Designing a Minibinder for a Propionibacterium australiense Pyrophosphorylase

This site on the pyrophosphorylase of Propionibacterium australiense poses a problem of mixed chemistry. Its helices and an adjoining loop expose leucine, methionine and aromatic side chains among polar and charged groups, so a binder must cover the nonpolar surface without stranding the polar atoms. The starting binder, 63 residues long, laid two helices along it.

Target sequence (possibly one domain of the enzyme): MNSINQIRSTTNGGLSNELTELKTCGETLCDKNNWDGPLADKFRSDTWPATRTALDQMVEKLNELQQQTSQIQQAIMSAGGSTA

Starting binder: SLIEETKSLAKKVMKHLEEIINIVEKDPPKEGEPEEKKKLREELKEAAKAAYKHLKKVLELLN

This is the structural model for those sequences.
Amino acid sequence: MNSINQIRSTTNGGLSNELTELKTCGETLCDKNNWDGPLADKFRSDTWPATRTALDQMVEKLNELQQQTSQIQQAIMSAGGSTA
Amino acid sequence: SLIEETKSLAKKVMKHLEEIINIVEKDPPKEGEPEEKKKLREELKEAAKAAYKHLKKVLELLN
């Protein structure tokens, strides 16, 4: 079992929870009642939207990577490779 | 390749996380600011740091 399965385990357990918390914190601080000022304006108008988009794109690619790895393992099992 | 695309996106996210941490650190609590608002920014910074550490591990695993 290689790095892809370690990534799957990390994503399903810890990273997914941390990304959910990050998104909650980010959306909360886009509210001017919670954080205001020139740096908060930059965060809500630029930094956070760009971060959210990049997060979504990354998660999509991680899912695709995990799916591709599973298909390879399924092909090996179907060909009668490892039967342990 | 899908691995290289994933690495590129993870690095992009990590750069954004660094910027978030930097912005929070550059905007110290104002005089009289409620403790609850100070806590919200600290929570964002800590969440960004945690995600950064996990993504750094993901990049190591993809090498």
């Amino acid at each position: 079992m290689n790095s892809i399965n370690q990534i799957r385990s990390t994503t399903n357990g810890g990273l997914s929870n941390e990304l959910t918390e990050l998104k909650t914190c980010g959306e909360t601080l886009c509210d001017k009642n919670n954080w205001d000022g020139p740096l908060a304006d930059k965060f809500r108008s630029d930094t956070w939207p760009a971060t959210r988009t990049a997060l979504d794109q990354m998660v999509e690619k991680l899912n695709e990577l995990q799916q591709q790895t599973s298909q390879i393992q399924q092909a090996i099992m179907s060909a009668g490779g490892s039967t342990a | 390749s899908l691995i290289e695309e994933t690495k590129s996106l993870a690095k992009k996210v990590m750069k954004h996380l660094e910027e978030i941490i930097n912005i929070v650190e550059k905007d110290p609590p104002k005089e009289g600011e409620p403790e609850e608002k100070k806590k919200l920014r600290e929570e964002l910074k800590e969440a960004a740091k945690a995600a950064y550490k996990h993504l750094k591990k993901v990049l190591e695993l993809l090498n």

All structures and outcomes were computed, and none was measured in a laboratory. Each step was made on, and compared with, the best design so far.

1. Ile23Tyr replaced a residue in the binder's first helix that lay against target Trp35, Leu39, Lys42 and Thr47. Predicted binding was greatly reduced, and isoleucine stayed. No reliable complex emerged, perhaps because the ring was too large for this enclosed position.

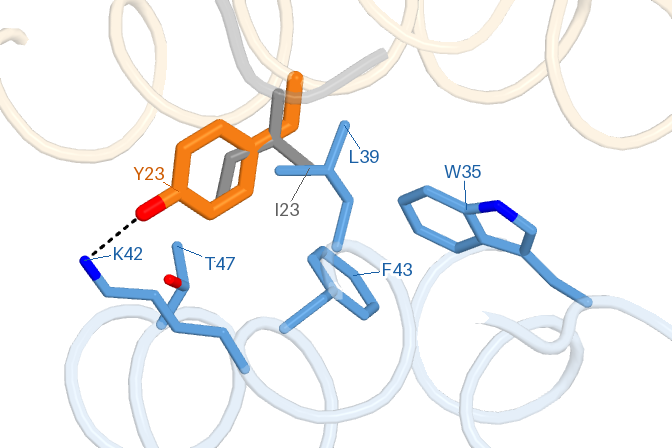
Ile23Tyr beside target Trp35, Leu39, Lys42 and Thr47, with the old side chain gray, the new one orange and target residues blue. Each close-up shows one of several predicted models, with close polar atoms joined by dashes; the text counts only contacts that most of the models share.

2. Ala10Gln lengthened a first-helix side chain that only grazed target Met58. The calculation favored the substitution, and it was carried forward. Glutamine now rested on Met58, probably filling space that a methyl group could not, while binder Leu40 and Val58 gained contacts elsewhere.

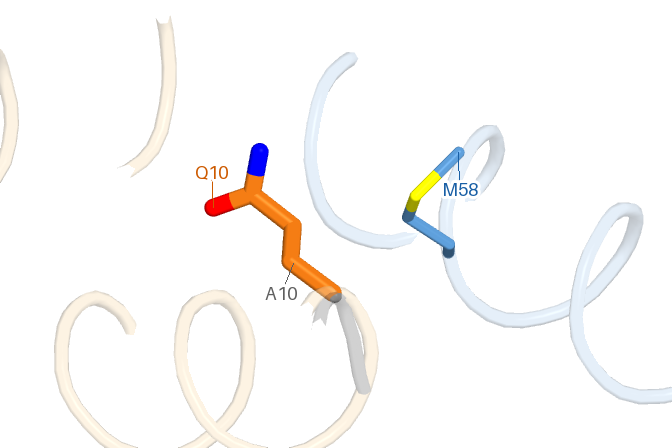
Ala10Gln beside target Met58.

3. His54Thr, in the second helix, removed a ring that touched target Thr10, Gly14, Leu15 and Glu18 and hydrogen-bonded to the last. Predicted binding was essentially unchanged, so histidine remained. Threonine kept the Leu15 contact and the hydrogen bond, suggesting that the ring's other contacts were dispensable.

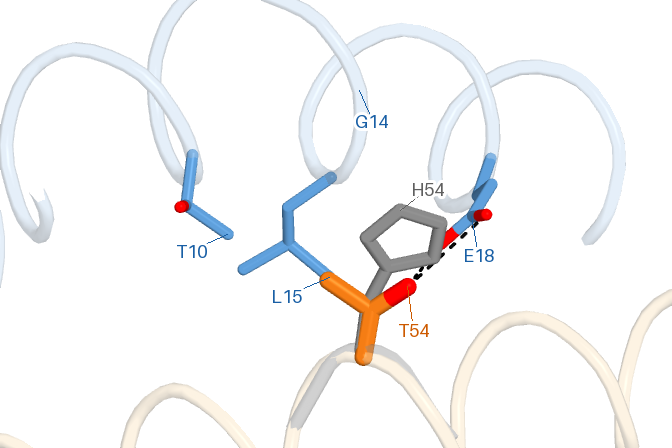
His54Thr beside target Thr10, Gly14, Leu15 and Glu18.

4. Lys37Tyr + Ala47Val + Ala48Pro altered the second helix, where the lysine hydrogen-bonded to the backbone of target Asn33, Ala47 touched target Leu22, and Ala48 brushed it. The variant was strongly disfavored by the calculation and dropped. Its placement was uncertain. Proline may have disrupted the helix, but the three effects could not be separated.

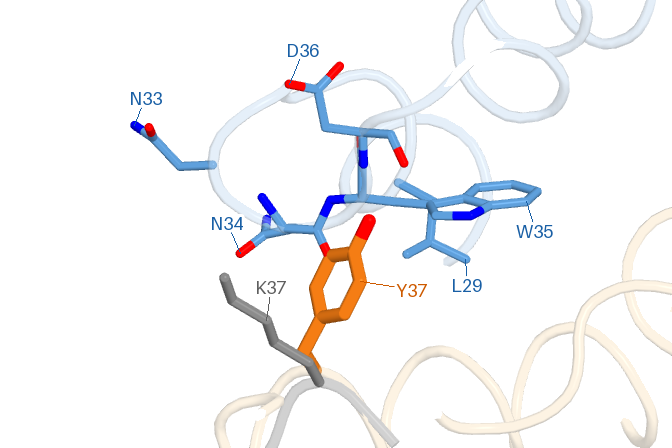
Lys37Tyr near target Asn33, Asn34 and Trp35, with the variant superimposed on the earlier design's pose.

5. Leu2Phe changed a residue at the start of the binder that met target Glu64, Leu65 and Gln68. This variant was predicted to bind worse and was set aside. Phenylalanine retained only Leu65, so its flat ring apparently fitted less well than branched leucine.

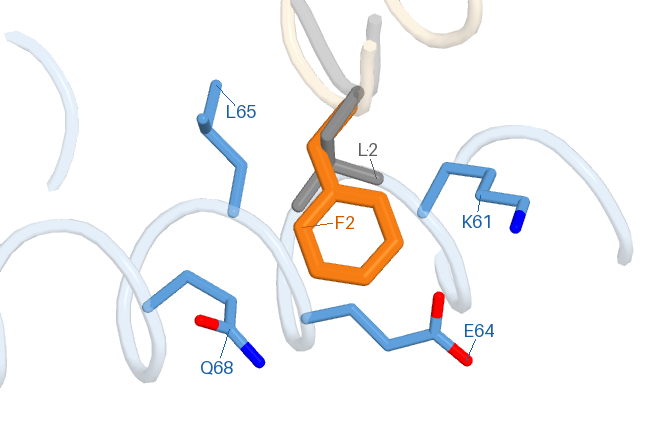
Leu2Phe beside target Glu64, Leu65 and Gln68.

6. Leu62Tyr, near the binder's other end, replaced a side chain resting on target Ile7. Predicted binding was reduced, and leucine was kept. Tyrosine still touched Ile7, and binder His54 even gained a hydrogen bond to the backbone of target Thr10, so the contacts did not explain the loss.

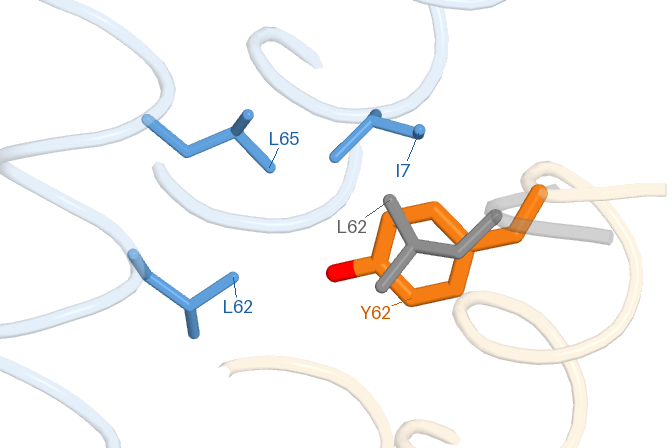
Leu62Tyr beside target Ile7, Leu62 and Leu65.

7. Arg41Lys exchanged one positive side chain for another where the second helix met target Leu29 and Trp35. The calculation strongly disfavored it, leaving arginine in place. Lysine touched the same residues, so lost partners were not the explanation. Arginine's flat guanidinium group may suit a tryptophan neighbor better than an amino group does.

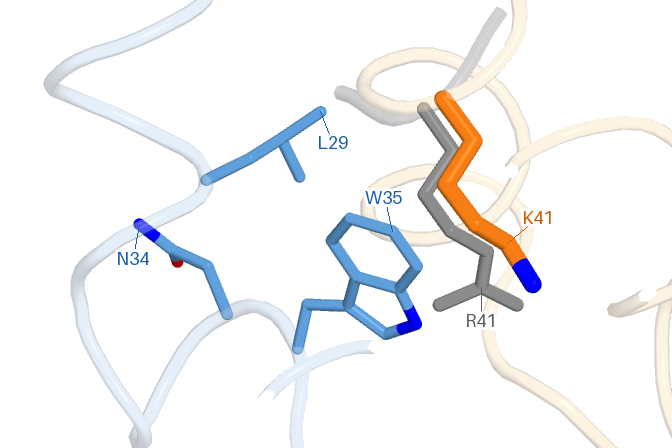
Arg41Lys beside target Leu29, Asn34 and Trp35.

8. Leu9Phe + Ile23Gln + Leu44His changed three aliphatic residues. On the target, Leu9 had covered Gln57, Met58 and Lys61; Ile23 had covered Trp35, Leu39 and Thr47; and Leu44 had covered Cys25, Leu29 and Phe43. Predicted binding fell sharply, and the set was discarded. No dependable pose was found. Burying polar groups at positions 23 and 44 was a plausible cost, though neither was tested alone.

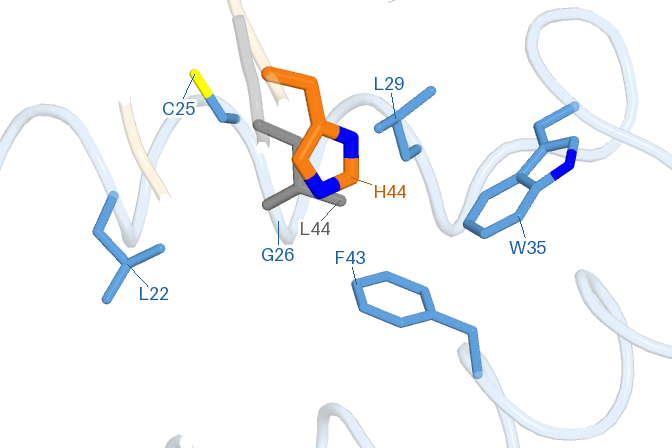
Leu44His near target Cys25, Leu29 and Phe43, with the variant superimposed on the earlier design's pose.

9. Arg41Leu put a purely nonpolar side chain where arginine touched target Leu29 and Trp35. The variant was predicted to bind far worse and was not kept. The model could not place it with confidence. Together with step 7, this suggested that neither hydrophobicity nor charge alone could replace arginine's reach and shape.

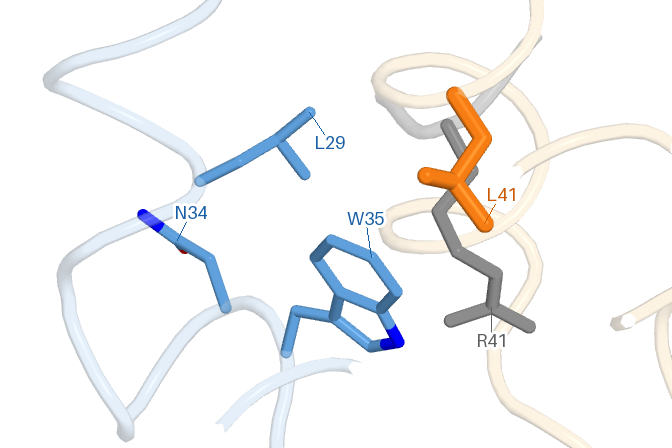
Arg41Leu beside target Leu29, Asn34 and Trp35.

10. Asp27Glu extended a binder loop residue that hydrogen-bonded to target Trp35 and touched Leu39. The calculation showed no clear preference, and aspartate was retained. Glutamate preserved the hydrogen bond, probably the important feature, while leaning on Trp35 instead of Leu39. Binder Lys30 gained a bond to the backbone of target Asp36, but binder Ile23 and Val58 lost contacts.

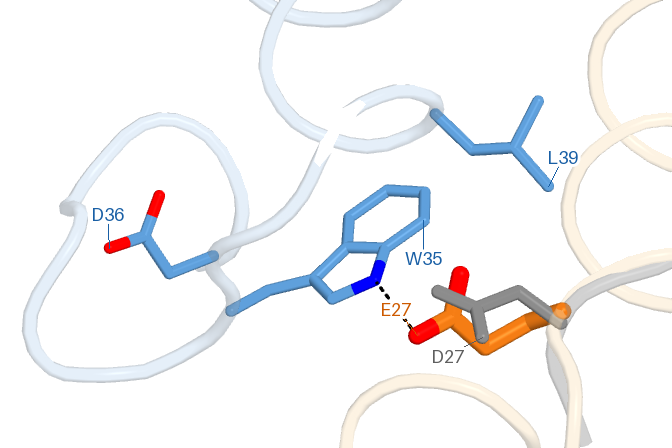
Asp27Glu beside target Trp35, Asp36 and Leu39.

11. Val13Ile added one carbon to a first-helix residue seated among target Ala54, Leu55 and Met58. Predicted binding was much reduced, so valine stayed. Isoleucine had the same partners, but neighboring binder Lys12 lost touch with Ala54. The pocket may already have been full, with the extra bulk nudging the helix away.

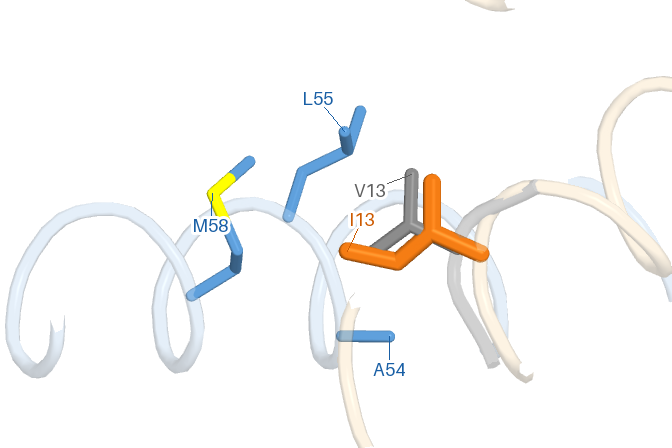
Val13Ile beside target Ala54, Leu55 and Met58.

12. Glu5Ile + Lys37Glu + Ala48Gly changed a salt-bridge partner of target Lys61, a hydrogen-bond donor to the backbone of target Asn33, and a residue just reaching target Leu22. The combination was heavily disfavored by the calculation and abandoned. The binder adopted a different pose, in which the new residues merely grazed target Cys25, Ile4 and Met58, respectively. Losing polar anchors at both ends of the site may have allowed the move, but no substitution could be singled out.

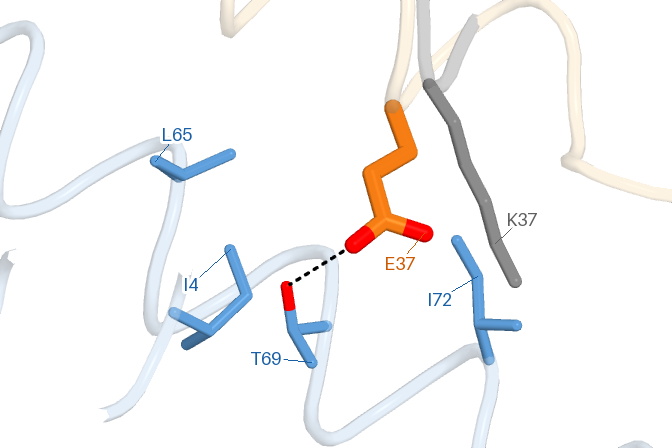
Lys37Glu with target Ile4, Leu65, Thr69 and Ile72, the earlier binder being superimposed on the variant's pose.

13. Leu55Ile moved the branch point of a second-helix side chain lying against target Leu15 and Met58. Predicted binding improved, and this became the best design so far. The partners were unchanged and offered no explanation, although isoleucine may have fitted between them more closely.

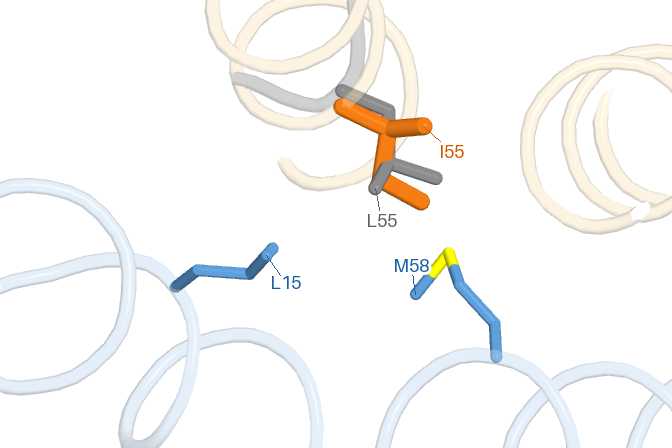
Leu55Ile beside target Leu15 and Met58.

14. His54Thr was tried again, now next to binder Ile55, with histidine still touching target Thr10, Gly14, Leu15 and Glu18. Predicted binding stayed about level, and the substitution was not adopted. Threonine again touched Leu15 and hydrogen-bonded to Glu18, which appeared to suffice.

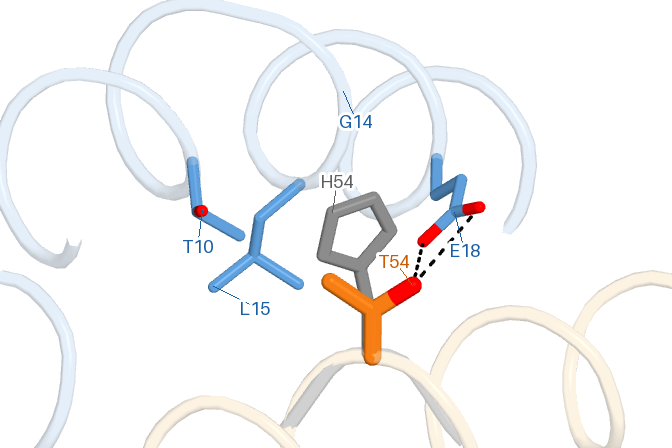
His54Thr beside target Thr10, Gly14, Leu15 and Glu18.

15. Ser8Ala + Leu9Ala + Lys11Glu altered the first helix. Only the leucine had steady contacts, with target Gln57, Met58 and Lys61. The variant was predicted to bind better, and all three substitutions were carried forward. Ala9 touched just Met58, positions 8 and 11 still lacked steady partners, and binder Glu5 now lay against its salt-bridge partner Lys61. Relieved crowding or a steadier helix might account for the gain, which could be credited only to the set.

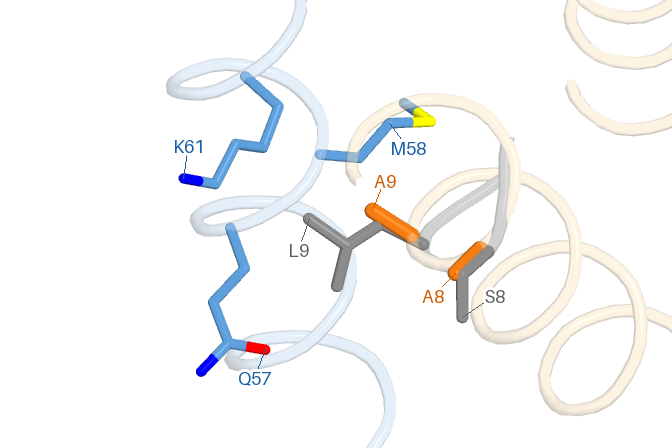
Leu9Ala and Ser8Ala near target Gln57, Met58 and Lys61.

16. Val58Ile enlarged a second-helix residue that touched target Ile7. The calculation was indifferent, and valine remained. Isoleucine also reached target Thr10, so there seemed to be room here for an extra carbon but little reward.

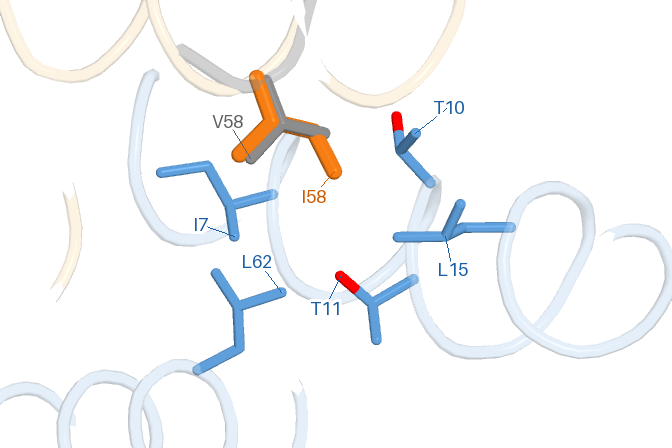
Val58Ile beside target Ile7 and Thr10.

17. Glu19Asp + Arg41Val + His54Phe changed three established contacts. The glutamate formed a salt bridge with target Lys42 and touched Thr47, the arginine lay on target Leu29 and Trp35, and the histidine hydrogen-bonded to target Glu18. Predicted binding was greatly reduced, and none was kept. Asp19 lost the salt bridge, Val41 scarcely reached Leu29, and Phe54 kept histidine's neighbors without its hydrogen bond. Steps 7 and 9 made position 41 a likely contributor, though all three may have mattered.

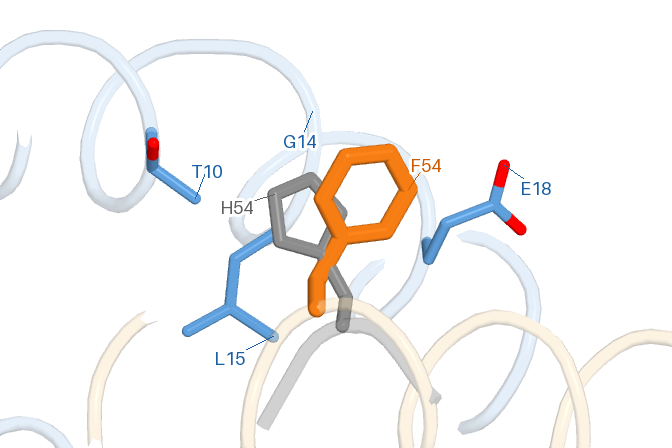
His54Phe beside target Thr10, Gly14, Leu15 and Glu18.

18. Asp27Leu removed the loop carboxylate that hydrogen-bonded to target Trp35 and touched Leu39. The calculation strongly disfavored the substitution, and aspartate stayed. Leucine touched both residues but could not hydrogen-bond. Binder Ile23 also lost Trp35 and Leu39, and binder Glu19 lost its salt bridge to target Lys42. Since glutamate had been tolerated, the hydrogen bond probably held this end of the interface in position.

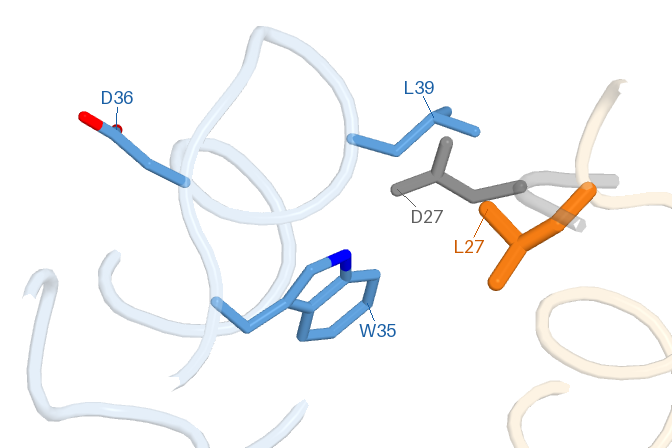
Asp27Leu beside target Trp35, Asp36 and Leu39.

The best design overall came from step 15 and carried Ser8Ala + Leu9Ala + Ala10Gln + Lys11Glu + Leu55Ile. It was predicted to bind far better than the starting design, with a confidently modelled interface.

Final binder: SLIEETKAAQEKVMKHLEEIINIVEKDPPKEGEPEEKKKLREELKEAAKAAYKHIKKVLELLN

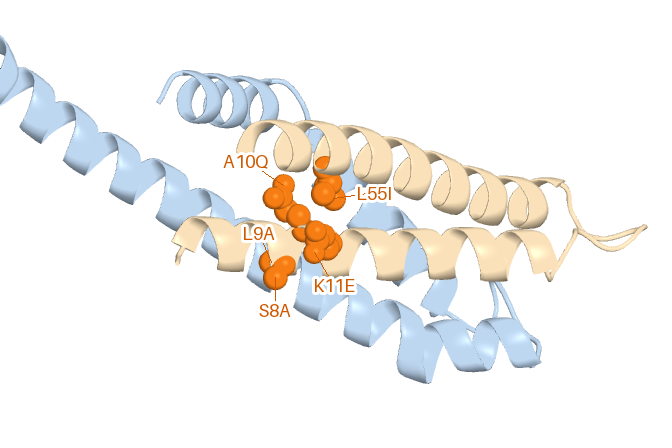
The final complex, with the target pale blue, the binder pale orange and side chains that differ from the start as orange spheres.

For this target, the predictions favored closely fitted side chains around Met58: binder Val13, Gln10 and Ile55, with alanine at position 9 as part of a set. Near target Trp35, they favored Ile23, arginine specifically at 41, and a carboxylate at 27. Leucines at binder positions 2 and 62 suited the far end of the site, while position 54 accepted histidine or threonine, both hydrogen-bonding to target Glu18, and position 58 accepted valine or isoleucine.

The final model also retained nonpolar binder Ile20 and Leu44 against target Phe43, salt bridges from binder Glu5 and Glu19 to target Lys61 and Lys42, and the bond from binder Lys37 to the backbone of target Asn33, although none was tested alone. The calculations argued against aromatic rings at binder positions 2, 23 and 62, extra bulk at 13, and leucine in place of the polar groups at 27 and 41.